The binder covers a largely hydrophobic surface on a nucleoid DNA-binding protein from Oxalobacteraceae, made up of helices and an exposed β-strand. The starting minibinder has 67 residues. It pairs one of its own strands with the target's strand and lays a helix alongside.

Target sequence, possibly one domain of the protein: MTQKAFALVLQDLRDGRTHSELTVGMKELLAAVRDTGKAGTITLELKVKPTARGNEVSKVVITDKVTIKAPKPERGDDYFFVTDDDNLSRNHPRQHTLDLREAGSGKPVELKEAMQ

Starting binder: GDTDDEEDDQEFQAVASRDGGNLTLKITIEIFDADDDDRDEEDVLERFLEAIEEMLERLMRFRRRSS

In silico complex, binder last:
Amino acid sequence: MTQKAFALVLQDLRDGRTHSELTVGMKELLAAVRDTGKAGTITLELKVKPTARGNEVSKVVITDKVTIKAPKPERGDDYFFVTDDDNLSRNHPRQHTLDLREAGSGKPVELKEAMQ
Amino acid sequence: GDTDDEEDDQEFQAVASRDGGNLTLKITIEIFDADDDDRDEEDVLERFLEAIEEMLERLMRFRRRSS
Repeated sequence: MTQKAFALVLQDLRDGRTHSELTVGMKELLAAVRDTGKAGTITLELKVKPTARGNEVSKVVITDKVTIKAPKPERGDDYFFVTDDDNLSRNHPRQHTLDLREAGSGKPVELKEAMQ
Repeated sequence: GDTDDEEDDQEFQAVASRDGGNLTLKITIEIFDADDDDRDEEDVLERFLEAIEEMLERLMRFRRRSS
């Protein structure tokens, strides 16, 4: 019939906070899906309970819960080599062992050639 | 191999239960990346809200009348 009731009720839940959570959450979820290529969800849970039972029900209690599961952006992989000392290095562990010694004054030294 | 994802836009699932006069509605929308730039955020949100409204109206009307 004419009943605009539930659109208005939904917008009015918790003084508009539920609607706002859904609106912001949808935008954030769509952005996250775009950024990650992974799926996400929004769930709205509503419970409707009468406050009285039997002869007359004059009021109901509505409880809502919004849950948003947005995918996380990929952080990207980085790779390091493990040195003989169990440290991490961006250089191959058998590339050169003492090149830094020659750079003691802050001169950059290319790592491709060292004396043998 | 064939990779065919035809329902990658959005999906609705709704669960309704009745326990002793209490009504619980749980509706979920799942959104997939379809790699399309034509996905309208406002349309998706509006459809979700409309689905919630319709399900809630049905549950409220289905709620028994007192005698």

Every structure and every verdict on binding here comes from computation, with nothing measured. Each round is compared with the parent sequence, meaning the best design up to that point.

Q: What does L45Y do in the binder's helix?

A: It is predicted to impair binding. The binder's L45 rests against target L22, T23 and M26, while the tyrosine variant yields no reliable model of the complex. A larger ring with a polar tip may fit poorly against this helical surface. The change is dropped.

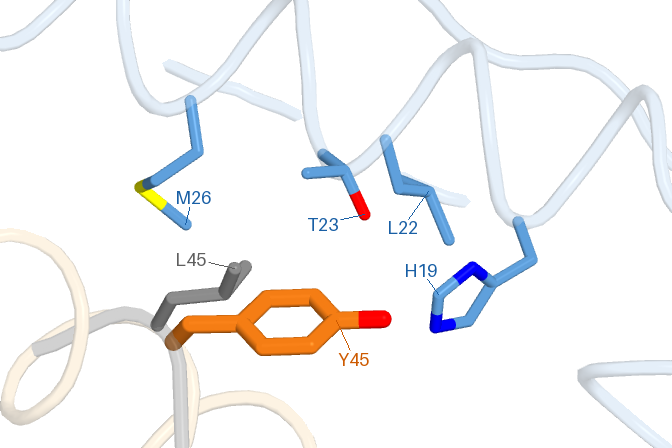
L45Y near target H19, L22, T23 and M26, with the old side chain gray, the new one orange and the target's residues blue. The close-ups each come from a single predicted structure, whose polar contacts are dashed; only those that persist from model to model count as bonds in the text.

Q: How does D33L fare in the loop after the binder's strand?

A: It is predicted to be neutral. The aspartate touches target G37, whereas the leucine lies against target R34, and binder V44 picks up target L30. The rearranged contacts bring no clear advantage, so the parent sequence stays.

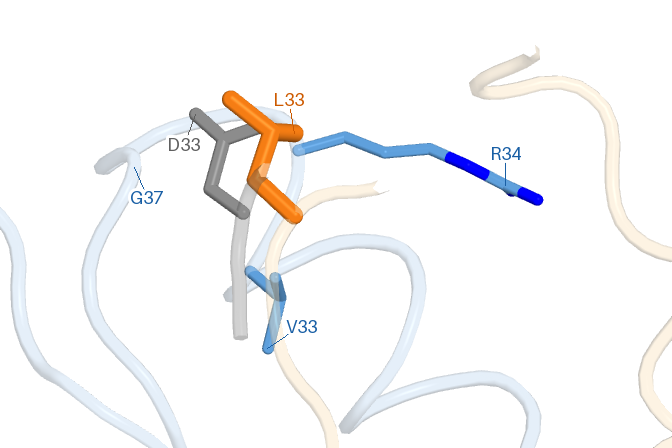
D33L with target V33, R34 and G37.

Q: What follows from I31G, at the end of the binder's strand?

A: The variant is a far poorer predicted binder. The binder's I31 nestles against target L29, L30 and V33 and forms a backbone hydrogen bond with target G40. With glycine, the complex cannot be modelled with confidence. Removing the side chain probably empties a hydrophobic site and loosens the strand. Isoleucine is retained.

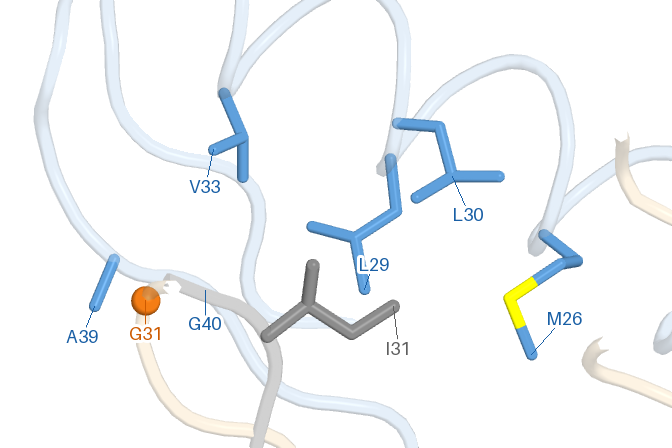
I31G laid onto the earlier design's pose, with target M26, L29, L30, V33, A39 and G40.

Q: And F48Q, in the binder's helix?

A: It is predicted to weaken binding severely. The binder's F48 leans on I42 of the target's strand, and the glutamine variant has no dependable docked structure. A polar amide is likely a poor substitute for an aromatic ring in such oily surroundings. The parent sequence keeps F48.

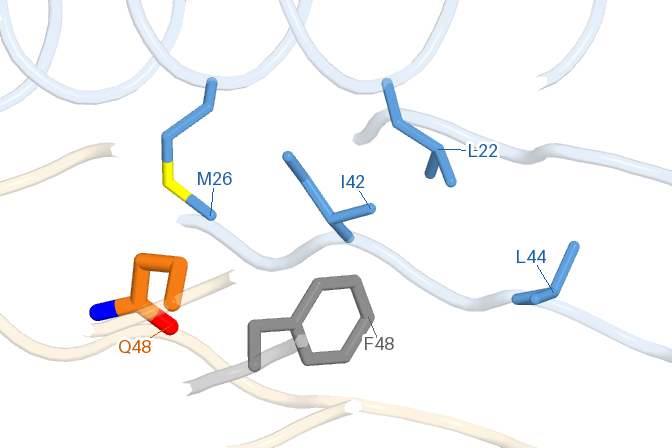
F48Q laid onto the earlier design's pose, with target L22, M26, I42 and L44.

Q: What happens with R63L, near the end of the binder's helix?

A: This change is predicted to be beneficial. The arginine only grazes target P50 and V57, and the leucine only grazes target V48. Along the binder's strand, T24 gains contact with target E45 and L25 with target L46. Leucine may suit the nonpolar neighbors better than a charged side chain, though its faint contact explains little. R63L enters the parent sequence.

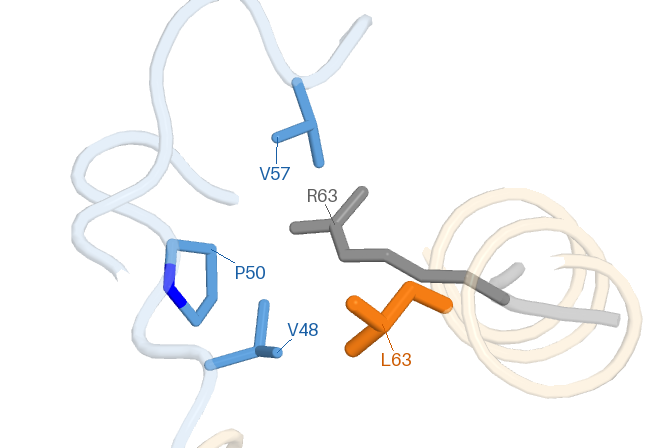
R63L with target V48, P50 and V57.

Q: Back in the binder's loop, what is the effect of D33P?

A: It is predicted to strengthen binding. Where aspartate touches only target G37, proline sits against target V33, G37, K38 and A39, and binder E41 gains target M26. Since leucine is neutral here, the benefit probably comes from proline's compact ring and restricted backbone more than from losing the charge. D33P is carried forward.

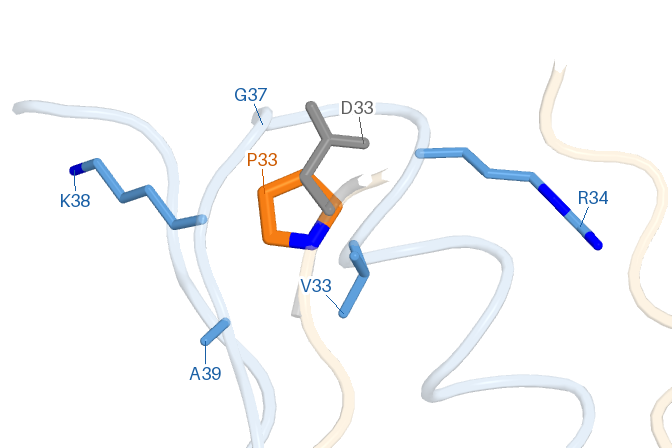
D33P with target V33, R34, G37, K38 and A39.

Q: How does E41P, early in the binder's helix, compare?

A: The prediction is essentially unchanged. Proline keeps the glutamate's contacts with target M26 and K27 and adds target L30. Binder D37 gains a backbone hydrogen bond to target R34, while binder E57 loses its hydrogen bond to target Q3. Proline is often tolerated in a helix's first turn, which may apply here. The change is not kept.

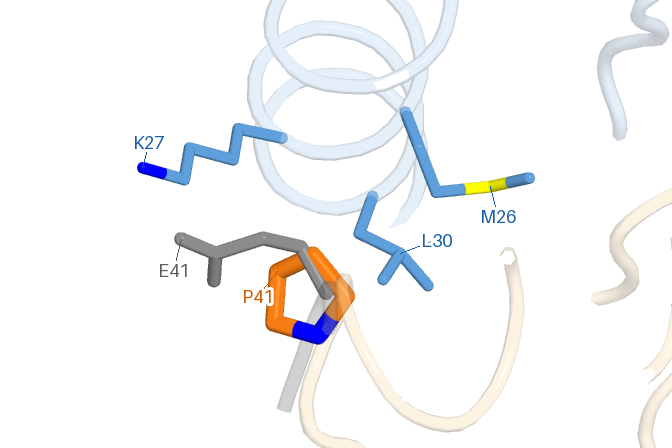
E41P with target M26, K27 and L30.

Q: What does L25E do in the binder's strand?

A: It comes out behind in the prediction. The backbone hydrogen bond to target L46 survives, but the side-chain packing against that leucine disappears. The binder's helix gains contacts with target H19, M26 and L46, although binder E41 leaves target M26 and binder E57 leaves target Q3. A charge beside a hydrophobic strand residue is a plausible cost, and L25 stays.

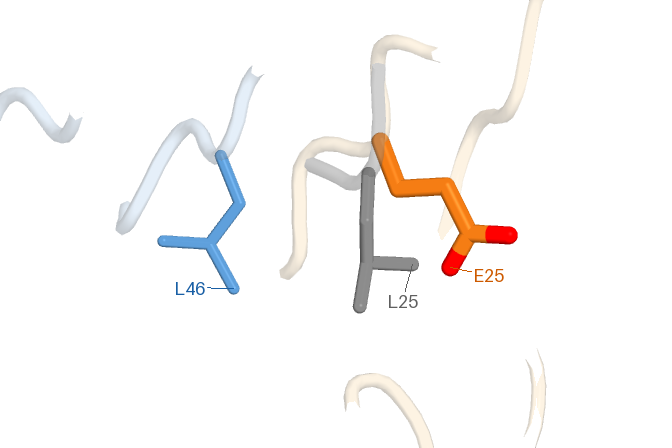
L25E beside target L46.

Q: What about R39W, in the loop leading into the binder's helix?

A: It is predicted to be deleterious. The binder's R39 touches target L30 and makes a backbone hydrogen bond to target R34. Tryptophan spreads over target L30, V33 and R34 but loses that bond, and binder E57 again parts from target Q3. The broader packing apparently fails to make up for a disturbed loop, so the change is discarded.

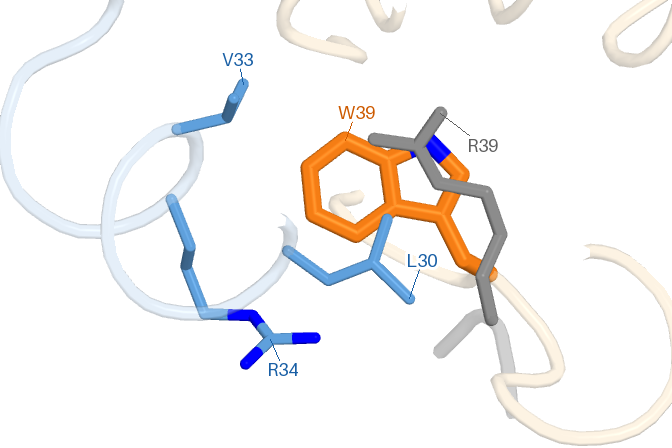
R39W with target L30, V33 and R34.

Q: How do L25F, I29Q, E41D and L45M fare together?

A: The combination falls far behind in the prediction. On the binder's strand, F25 and Q29 keep their backbone hydrogen bonds, but F25 loses packing with target L46, and Q29 with target M26 and I42. Binder D41 trades target M26 and K27 for L30 and a salt bridge with R34, while binder D37 loses its packing on that arginine and binder R39 its hydrogen bond. Binder M45 touches target T23 and M26 instead of L22 and T23. Lost hydrophobic packing along the strand may contribute, but no single change can be blamed, and none is kept.

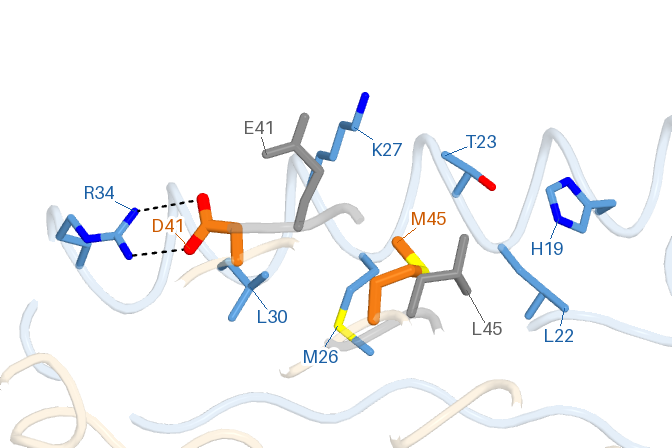
L45M and E41D with target H19, L22, T23, M26, K27, L30 and R34.

Q: What comes of L23I, near the start of the binder's strand?

A: Predicted binding is about the same. Both residues make a backbone hydrogen bond with target V48, so the swap seems to offer the target little new. Binder L59 gains target V48, while binder L25 loses packing with target L46 and binder E57 loses target Q3. The parent sequence stands.

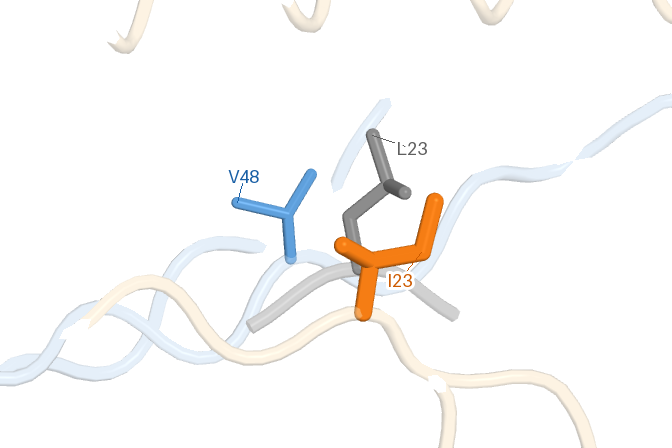
L23I beside target V48.

Q: What is the result of combining D37V, E41S, E53P and L56F?

A: Together they are predicted to impair binding greatly. Binder V37 still touches target R34 but cannot form the aspartate's salt bridge, and binder R39 loses its hydrogen bond there too. Binder S41 and F56 keep their predecessors' partners. Binder P53 touches target Q3 in place of F6, A7 and L10, while binder F48 shifts from target I42 to L44. A mid-helix proline could distort the binder, although this round cannot separate that from the other changes. The whole set is dropped.

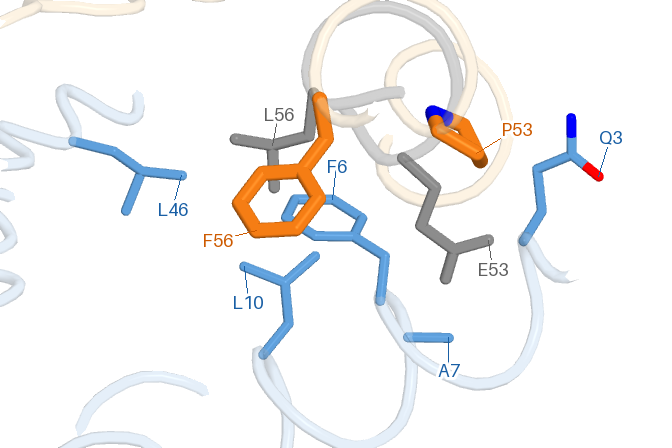
E53P and L56F with target Q3, F6, A7, L10 and L46.

Q: Returning to the binder's strand, what does L23Y do?

A: It gives a better predicted binder. Tyrosine preserves the backbone hydrogen bond with target V48 and also reaches target P50. Binder F48 gains target L44 and binder L59 gains target V48, though binder L25 loses packing with target L46. Aromatic rings stack well on proline, and that extra reach may explain why tyrosine helps where isoleucine does not. L23Y joins the parent sequence.

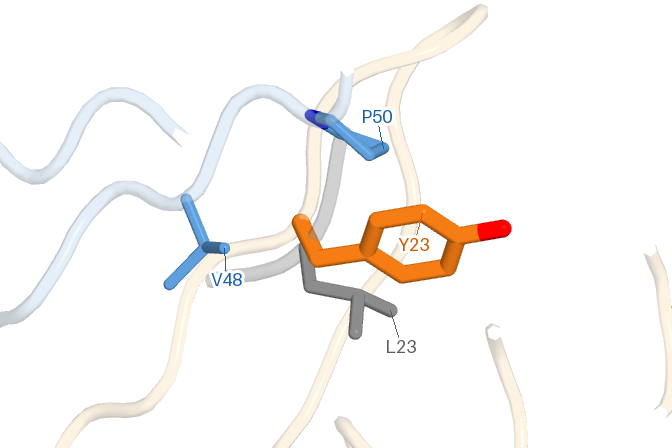
L23Y with target V48 and P50.

Q: How does E41P behave now that the binder carries Y23?

A: Once again it is predicted to be neutral. Proline retains target M26 and K27 and adds L30, as before. The glutamate's charge seems dispensable and the extra contact of little value. E41 remains.

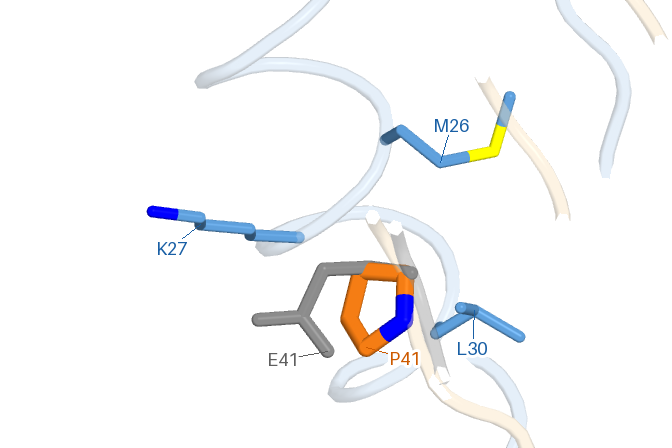
E41P in the Y23 background, with target M26, K27 and L30.

Q: What is the effect of I31V in the binder's strand?

A: It comes out level in the prediction. Valine keeps the packing against target L29 and V33 and the backbone hydrogen bond with target G40, and binder I29 gains target M26. Set beside the glycine result, this suggests that the site needs a branched hydrophobic side chain but accepts a slightly smaller one. The parent sequence keeps I31.

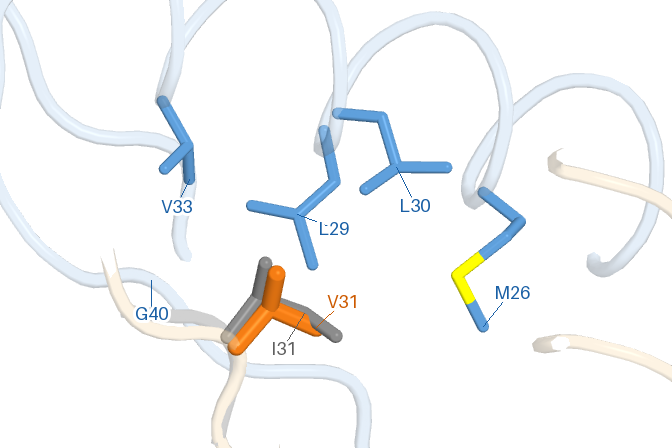
I31V with target M26, L29, L30, V33 and G40.

Q: How does the binder fare with K26T, I27V, I52T and E53A?

A: This set is predicted to improve binding. Binder K26 rests on target T43, whereas T26 only brushes target T43, L44 and E45. Binder V27 keeps the backbone hydrogen bond with target L44. In the binder's helix, T52 holds target L10 but releases L44, and A53 holds target F6 and A7 but releases L10. Binder L25 regains packing with target L46.

The changed residues make less contact overall, so contacts alone do not account for the gain. Threonine and valine favor strands and alanine favors helices, which may help, but no change can be credited individually. All four are carried forward.

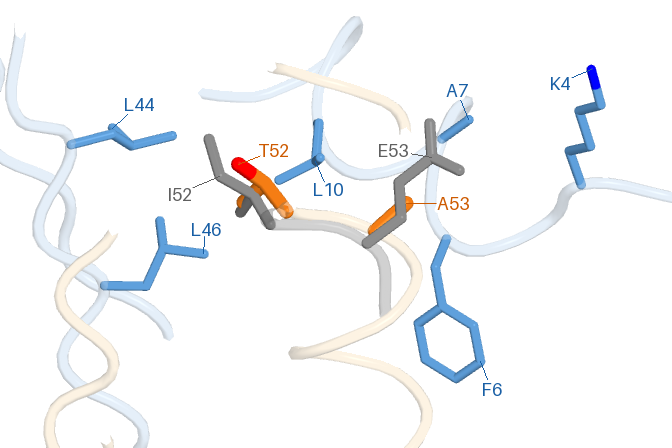
E53A and I52T with target K4, F6, A7, L10, L44 and L46.

Q: What does N22D do at the start of the binder's strand?

A: It makes no appreciable difference to predicted binding. Asparagine and aspartate both lie against target K49, and the added negative charge forms no modelled salt bridge with it. N22 stays.

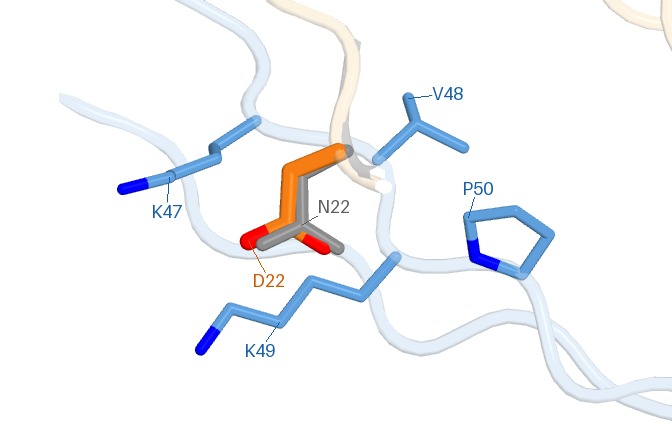
N22D with target K47, V48, K49 and P50.

The best design overall carries L23Y, K26T, I27V, D33P, I52T, E53A and R63L. It is a far better predicted binder than the starting sequence, and its interface is modelled with confidence.

Final binder: GDTDDEEDDQEFQAVASRDGGNYTLTVTIEIFPADDDDRDEEDVLERFLEATAEMLERLMRFLRRSS

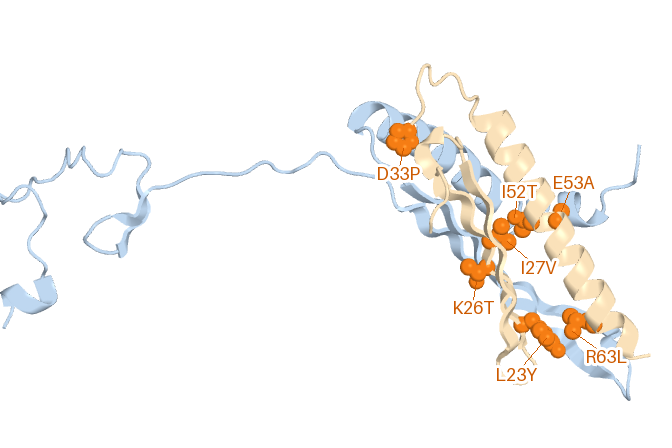
The whole final complex, with the target pale blue, the binder pale orange and the side chains that differ from the start as orange spheres.

For this target, the predictions favor a paired strand flanked by well-fitted hydrophobic side chains. Binder positions 23, 25, 27, 29 and 31 hydrogen-bond through their backbones to target V48, L46, L44, I42 and G40. Along that strand, the preferred side chains are tyrosine at 23 to reach target P50, leucine at 25 against target L46, and isoleucine or valine at 31 against target L29 and V33.

In the binder's loop, the models favor proline at 33 and keeping R39, which joins D37 in holding target R34. In its helix, they favor leucine at 45, phenylalanine at 48 and leucine over arginine at 63, while A53, L56, E57 and M60 cover target F6. Binder positions 22 and 41 tolerate the single changes tried.

The predictions argue against glycine at binder position 31, polar or charged replacements at 25 and 48, and bulky aromatics at 39 and 45. Proline at 53, glutamine at 29 and loss of the D37 salt bridge also call for caution, though each is seen only alongside other changes.